Q: The target is an archaeal 2,5-diketo-D-gluconic acid reductase A.

Target sequence: MNLCDKKISSIGLGTWKMGGDYWTPGHGNDNVYIEAIKYTINKGINLIDTAEMYGGGHTEEIVGKAVADFDRESLFITTKVWPNHLKYDDTIKSALASLKRLNTKYIDLYLIHWPNPDVKVEETISAMEKLIDMGVVRCIGVSNFDVKLLDQAIHSTKKYEIVANQIQYSIYRLTPERDVIPFAEKNKVTIIAYSPLGQGSISSESRLKDIALKYGKTQAQVALAYLKRRSIPIPKAVQKTHIDEIADVMKFDLRDEDYNEIRKRFS

Starting minibinder: HYTKEDEGIGRVAFGKFAYLLKNDLNEAKELAKTLTKRQVTAMSYEAKKTGDYSAMGPLYEMVLEFNPAITADDIYAVLNRLARR

Computed backbone of the complex, before any changes:
Amino acid sequence: MNLCDKKISSIGLGTWKMGGDYWTPGHGNDNVYIEAIKYTINKGINLIDTAEMYGGGHTEEIVGKAVADFDRESLFITTKVWPNHLKYDDTIKSALASLKRLNTKYIDLYLIHWPNPDVKVEETISAMEKLIDMGVVRCIGVSNFDVKLLDQAIHSTKKYEIVANQIQYSIYRLTPERDVIPFAEKNKVTIIAYSPLGQGSISSESRLKDIALKYGKTQAQVALAYLKRRSIPIPKAVQKTHIDEIADVMKFDLRDEDYNEIRKRFS
Amino acid sequence: HYTKEDEGIGRVAFGKFAYLLKNDLNEAKELAKTLTKRQVTAMSYEAKKTGDYSAMGPLYEMVLEFNPAITADDIYAVLNRLARR
Repeated sequence: MNLCDKKISSIGLGTWKMGGDYWTPGHGNDNVYIEAIKYTINKGINLIDTAEMYGGGHTEEIVGKAVADFDRESLFITTKVWPNHLKYDDTIKSALASLKRLNTKYIDLYLIHWPNPDVKVEETISAMEKLIDMGVVRCIGVSNFDVKLLDQAIHSTKKYEIVANQIQYSIYRLTPERDVIPFAEKNKVTIIAYSPLGQGSISSESRLKDIALKYGKTQAQVALAYLKRRSIPIPKAVQKTHIDEIADVMKFDLRDEDYNEIRKRFS
Repeated sequence: HYTKEDEGIGRVAFGKFAYLLKNDLNEAKELAKTLTKRQVTAMSYEAKKTGDYSAMGPLYEMVLEFNPAITADDIYAVLNRLARR
């Protein structure tokens, strides 16, 4: 599939908690995460999602090290600006700092991580469009925007388009299908699904067991195959077996009847 | 109906959360598990009042991850109310 005029994988890799927890950097497992990201890219996943907030910026450094030896144009790197940096100059500074930590000349997709009620969306988007003009960002988008805020963001651009909205979307939270997903589809905004497997109990989810057996897949694979119809899911995976599991989702599709049955069971 | 009682709730809970976030992340997560919608709303108003949005994102991410009583729709409602001036 294509995003920002680049061919991308139908599943991405989330990197939250790689290199720290929230703002707190953690350096003890860097090589594990670097190797996990490299292995994931080698399995055909080229969308890598990170943020300046993750590990206080250390997660972006890990991503930068992991991708250094791959062809940069074959990769799709997404990062995000934290809501305390949404004024014009702070957005510019944050993007340049992310480029430095990622050790790259450009970001494929730059997102507003969360809205800030004290900063007009138009001001932040003006800075993000400036970043495209500077050649350091290819496309811009948002995260955690509802229909009202997404509509405002779409109408705040002067020269470029809002191409993505990253939201919480899993079989345990299908409410986005009622409003923000249809609105995004109408406006050609790609949904990126964070926390797509929910809170860590997907492997024991009895309501998917029969469908998973029917396809010879895991419950996690069936859940991701459901979500990839209307979004790009970005699960986190570190162990090779889990990376293989998520990468295999790119190779199969649910039949319509099974897709509809899952929606019915989890609505 | 944001009251003076809500203001006190927000100041105490947000202050505690912001401190724990920097000093004891596991206790910040445990606190997030117990927060009510009223507390999250009050904490969000405190963040706006002080201009300290650095802890709001972790607050929202932790409650969405660990607290089944809080949904993304609850967070969107708070953000929309805060956007009014």

A: All structures and outcomes here are computed predictions, with none confirmed by experiment.

Q: What does L64→M do in the binder?

A: It is predicted to be tolerated, with no real gain, so the starting design remains the baseline. Both side chains rest against target W114. Methionine also reaches target Y194, but the backbone hydrogen bond to target Q199 is lost.

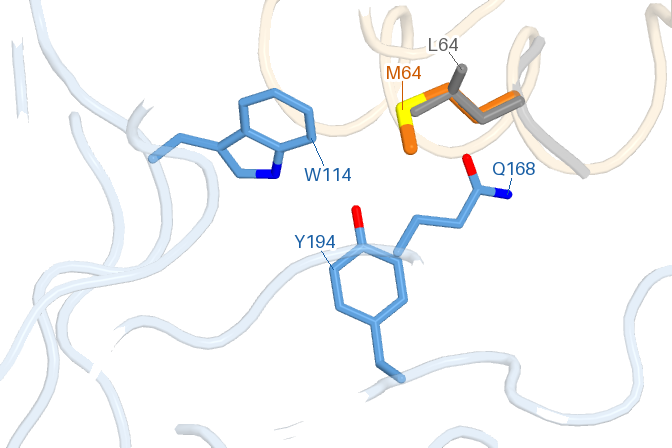
L64→M beside target W114, Q168 and Y194, with the old side chain in gray, the new in orange and target residues in blue. Here and below, any dashes link polar atoms that lie close in one sampled model; the text goes by what most predictions agree on, which may be fewer bonds.

Q: What if L64→M comes with E65→D and Y76→D?

A: That variant ranks worse and is dropped. In the baseline, binder E65 forms a salt bridge with target K17 and hydrogen bonds to target Y22 and Q199, while binder Y76 lies against target N144 and D146. The variant cannot be placed reliably, but the shorter D65 may fall short of its partners, and D76 may repel target D146.

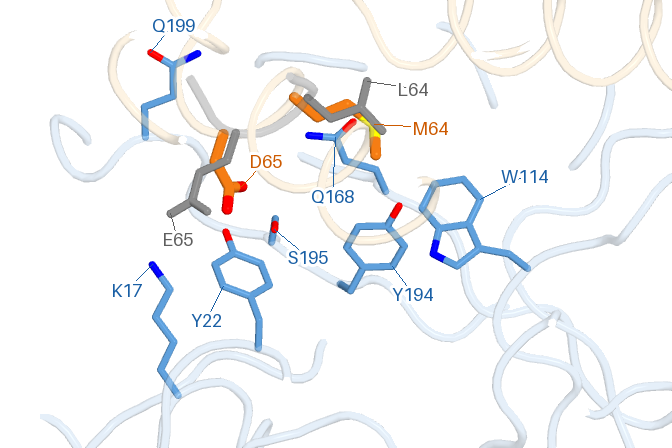
L64→M and E65→D, with target residues including K17, Y22, W114 and Q199.

Q: How does A83→M fare?

A: It is predicted to improve binding and becomes the baseline. Alanine, in the binder's fifth helix, only grazes target P117, whereas methionine reaches target P115, P117 and L149. Binder L79 also gains contact with target P117, though binder E65 loses its backbone hydrogen bond to target Q199. Covering this nonpolar patch probably explains the gain.

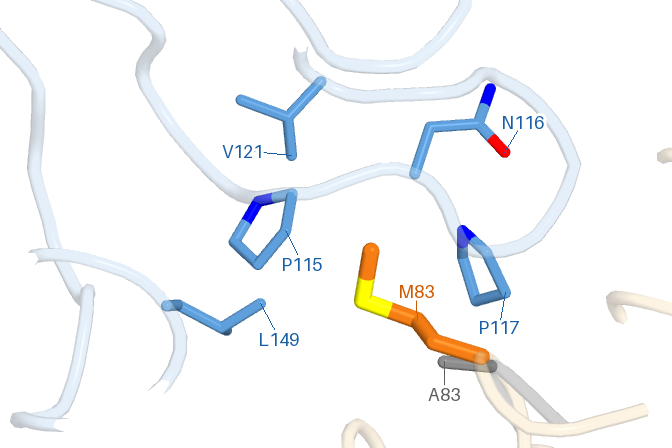
A83→M among target P115, N116, P117, V121 and L149.

Q: And Y53→F, Y76→E and M83→L together?

A: They are predicted to impair binding severely, so the baseline stands. No dependable pose emerges, which leaves the cause uncertain. Phenylalanine lacks the hydroxyl that may supply binder Y53's hydrogen bond to target D118. Binder Y76, which touches target N144, again becomes an acid, and leucine may cover less of methionine's patch.

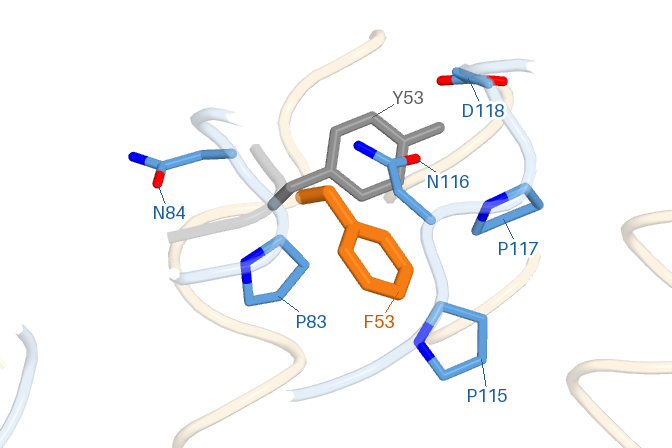
Y53→F, with target residues including N84, N116, P117 and D118.

Q: What about E61→V, E65→Q and D73→Q?

A: This variant ranks far worse and is set aside. In the baseline, binder E61 hydrogen bonds to target H113 and W114, while binder E65 and D73 form salt bridges with target K17 and R173, respectively. The variant's placement is uncertain, but valine's side chain cannot hydrogen bond and glutamine has no charge, so losing those pairings is a plausible cause.

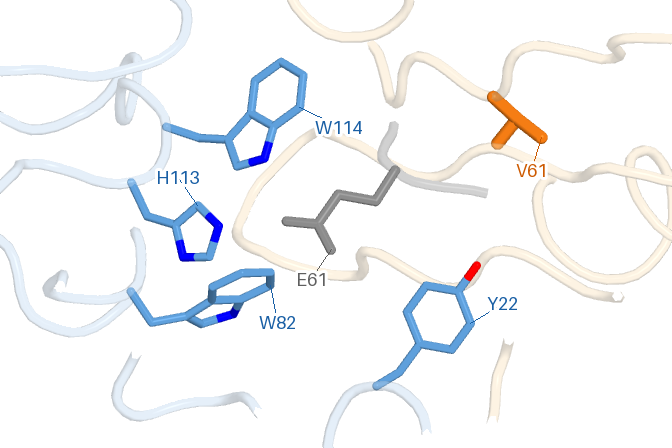
E61→V laid onto the earlier design's pose, beside target Y22, W82, H113 and W114.

Q: What happens with G57→A, Y60→I and N80→I?

A: The combination is predicted to be highly damaging and is not kept. Beforehand, binder G57 skims target W82, binder Y60 leans on target W114, and binder N80 hydrogen bonds to target D146. The isoleucines remove an aromatic ring and a polar amide. Either could matter, but there is no trustworthy pose to show which.

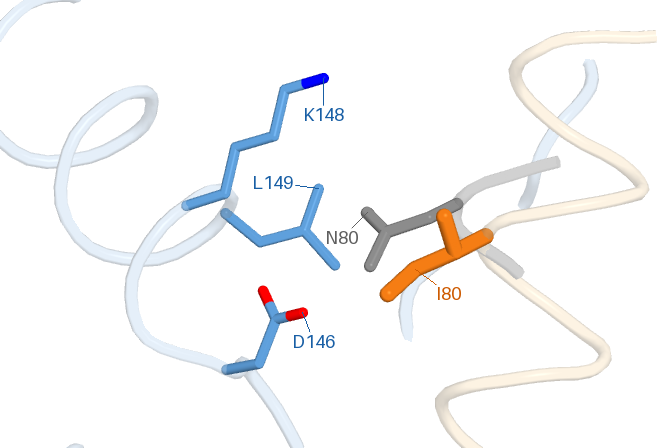
N80→I near target D146, K148 and L149.

Q: Does L21→V change anything?

A: The ranking hardly moves, and the baseline stays. Neither side chain at this position in the binder's first helix keeps a consistent contact with the target, which probably explains why.

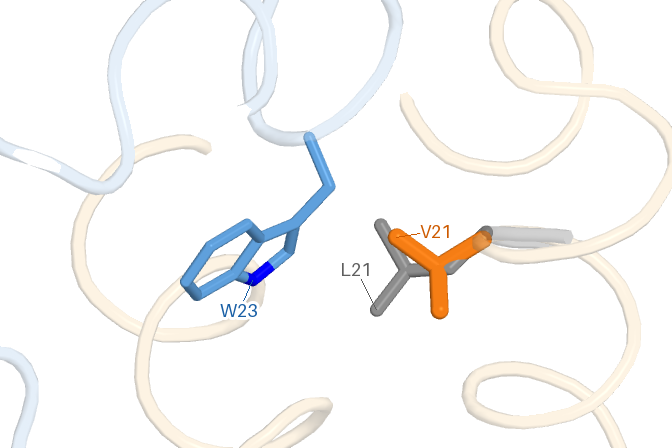
L21→V, shown with target W23.

Q: How do P58→M, F66→L and Y76→N perform?

A: The variant is predicted to bind much more tightly, and all three substitutions enter the baseline. In the binder's fourth helix, M58 retains proline's contacts with target W23 and W82 and adds target Y22. A flexible, nonpolar side chain plausibly fits well among these rings. Binder position 66 still only brushes target Y22, while position 76 shifts from target N144 to D146.

Elsewhere, binder S54 gains a hydrogen bond to target W82, and binder K48 and M56 meet target P117 as binder L79 leaves it. No single substitution can take the credit.

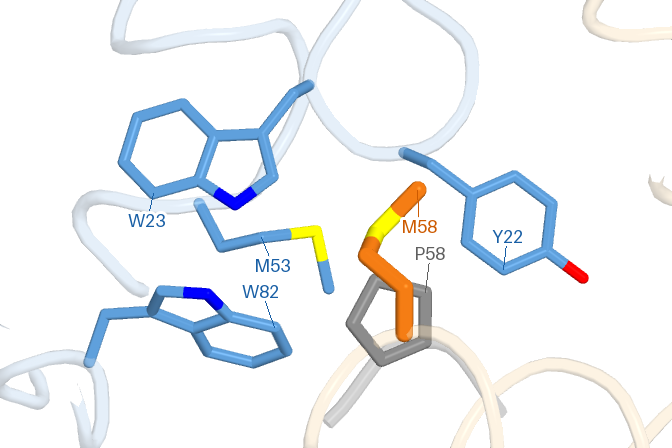
P58→M among target Y22, W23, M53 and W82.

Q: What comes of Y60→H, M62→F and A72→I?

A: They are predicted to destabilize the complex greatly and are discarded. Binder positions 60 and 62 still touch target W114 and Y22, respectively, while position 72 trades target Q168 for W114, N144 and R173. Among other shifts, binder D73 loses a hydrogen bond to target T175. The bulkier isoleucine may disturb its neighbors, but the contacts do not clearly explain so large a drop.

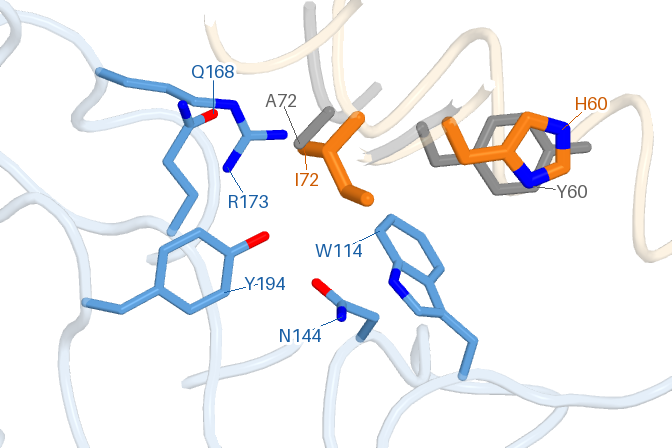
A72→I and Y60→H, with target W114, N144, Q168, R173 and Y194.

Q: And G57→A with A77→E and M83→L?

A: These are predicted to be tolerated, ranking about level with the baseline, which is retained. Binder A57 sits against target W82, P83 and W114, which glycine scarcely reaches. Binder L83 keeps target P117 and L149 but loses P115 and N116, and position 77 has no lasting contact either way. Unless their effects cancel, G57→A and M83→L are unlikely to be the main causes of the earlier drops.

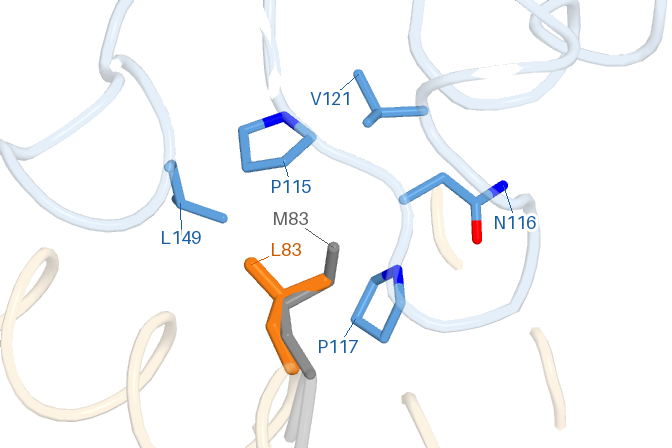
M83→L beside target P115, N116, P117, V121 and L149.

Q: Where does a variant with M58→Y, Y60→I and A72→Q rank?

A: Far worse than the baseline, which stays. Binder position 58 exchanges target Y22 for M53, and I60 still touches target W114. Binder Q72 leaves target Q168 for R173 and a hydrogen bond to target Y194. Binder E61 and N76 also lose contact with target Y22 and D146, respectively. A rigid ring at 58 or a missing ring at 60 may outweigh the new bond.

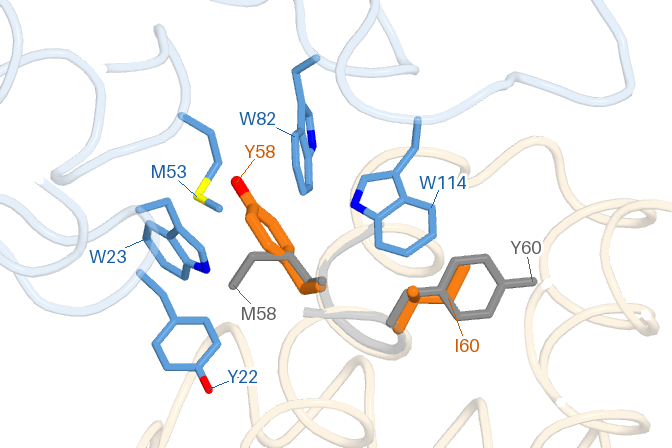
M58→Y and Y60→I, with target Y22, W23, M53, W82 and W114.

Q: What is the effect of A69→G?

A: Predicted binding is essentially unchanged, and alanine stays. This binder loop position has no stable contact with the target before or after, so the methyl group seems to matter little.

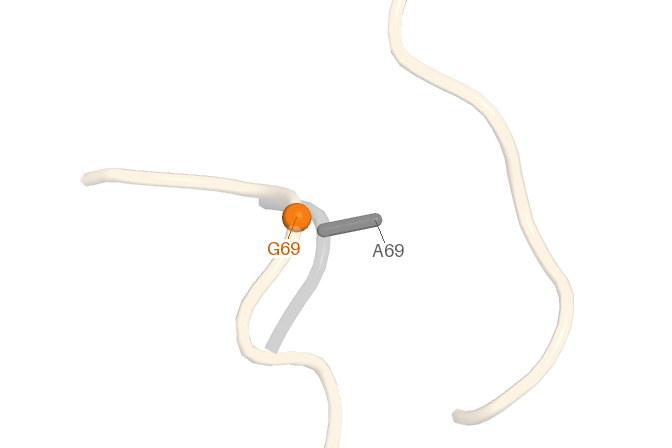
A69→G, with no target residue close enough to be drawn.

Q: How about R84→V?

A: It ranks about the same and is not adopted. Valine removes a positive charge from a binder loop near target K148, but makes no persistent contact itself. Binder K48 also loses its salt bridge to target D118, which may offset any relief from repulsion.

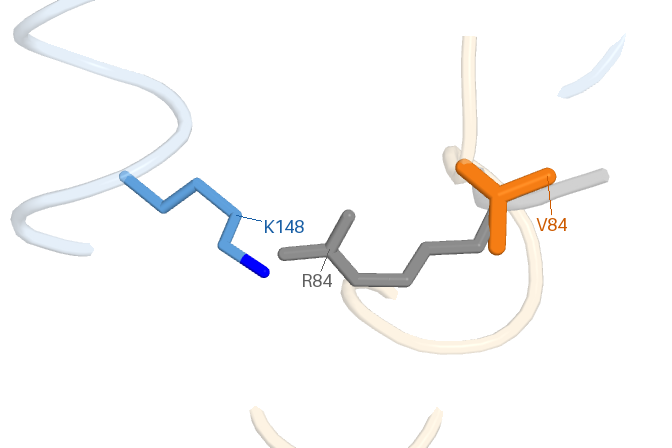
R84→V near target K148.

Q: What do G57→M, Y60→N and E61→Y do together?

A: The variant is predicted to bind much more weakly and is dropped. Binder M57 presses against target W82, P83 and W114, and binder N60 remains on target W114. At binder position 61, tyrosine hydrogen bonds to target Y54 and H113 in place of H113 and W114. Binder K48 and M56 lose target P117, and binder N76 loses target D146, suggesting that the added bulk shifts the binder.

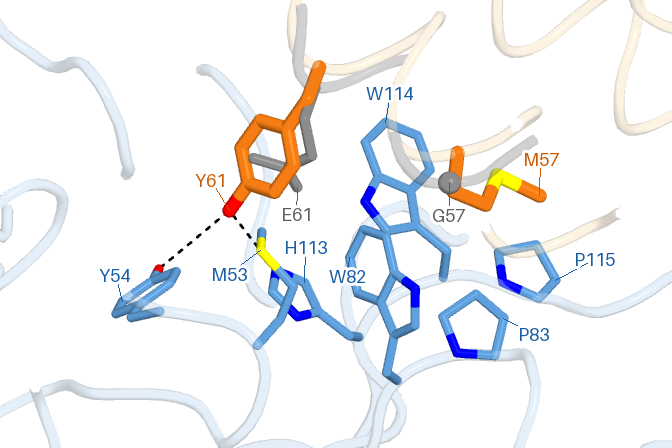
E61→Y and G57→M, with target residues including Y54, W82, H113 and W114.

Q: And L64→F, E65→K and L66→V?

A: They are predicted to impair binding, so the baseline holds. Binder F64 keeps target W114 and adds Y194, while V66 loses a marginal contact with target Y22. Binder K65 rests on target W16, giving up the salt bridge to target K17 and the hydrogen bond to target Y22. The charge reversal is a likely contributor, though it is not isolated.

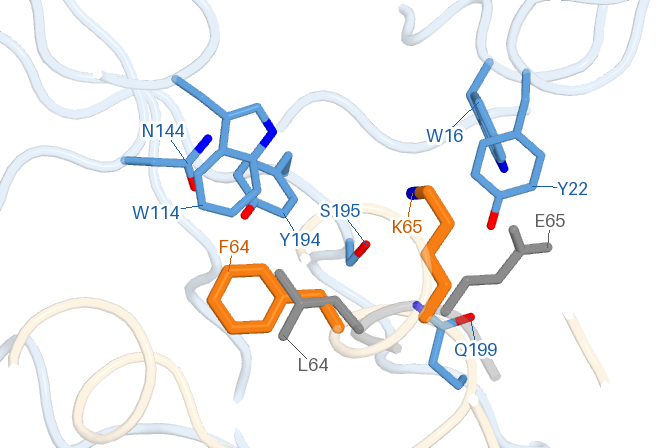
L64→F and E65→K, with target residues including W16, Y22, W114 and Y194.

Q: What does E61→R do alone?

A: It is predicted to destabilize the complex, and glutamate stays. Arginine keeps contact with target Y22 and reaches W16, but loses target M53 and W82 along with the hydrogen bonds to target H113 and W114. New contacts elsewhere, including a hydrogen bond from binder E65 to target W16, apparently do not compensate. The site seems to suit a hydrogen bond acceptor better than a long, positive donor.

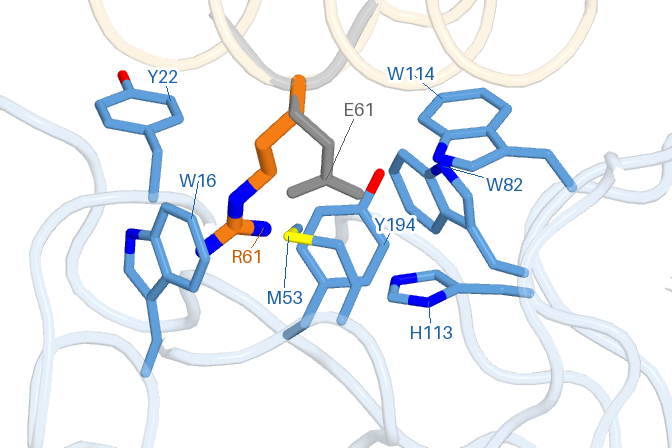
E61→R, with target residues including W16, Y22, W82, H113 and W114.

Q: Which design is best overall?

A: The one carrying P58→M, F66→L, Y76→N and A83→M. It ranks far better than the start, and its interface is predicted with confidence.

Final sequence: HYTKEDEGIGRVAFGKFAYLLKNDLNEAKELAKTLTKRQVTAMSYEAKKTGDYSAMGMLYEMVLELNPAITADDINAVLNRLMRR

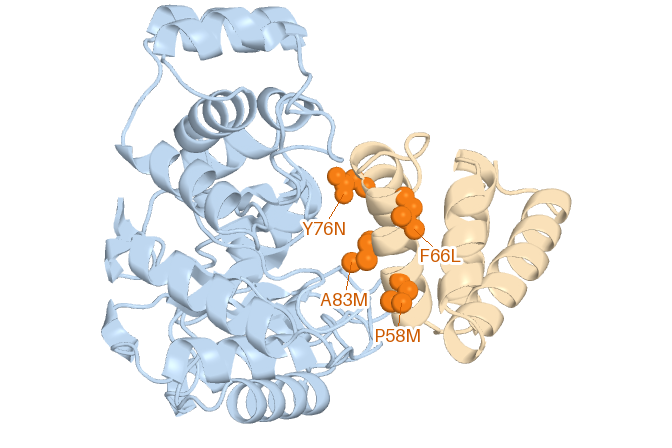
The whole final complex, with the target in pale blue, the binder in pale orange and side chains that differ from the start as orange spheres.

Q: What does this target want from a binder?

A: The predictions favor nonpolar coverage of the target's loops, mainly by the binder's fourth and fifth helices. Methionine at 83 suits target P115, P117 and L149, and leucine appears tolerable there. Methionine at 58 fits among target Y22, W23 and W82, and neutral N76 sits by target D146, though their benefit appears only jointly with L66. Binder Y60, L64, I75 and L79 gather around target W114.

They also favor keeping the polar pairings. The clearest case is binder E61 with target H113 and W114. Combined substitutions give weaker support for binder E65 and D73 opposite target K17 and R173, and for binder Y53 and N80 bonding to target D118 and D146.

The predictions argue against arginine at 61 and, less directly, against acids at 76, lysine at 65 and extra bulk at 72. Every variant replacing binder Y60 ranks far worse, although each carries other substitutions too. Changes at 21, 69 and 84 offer no evident predicted gain.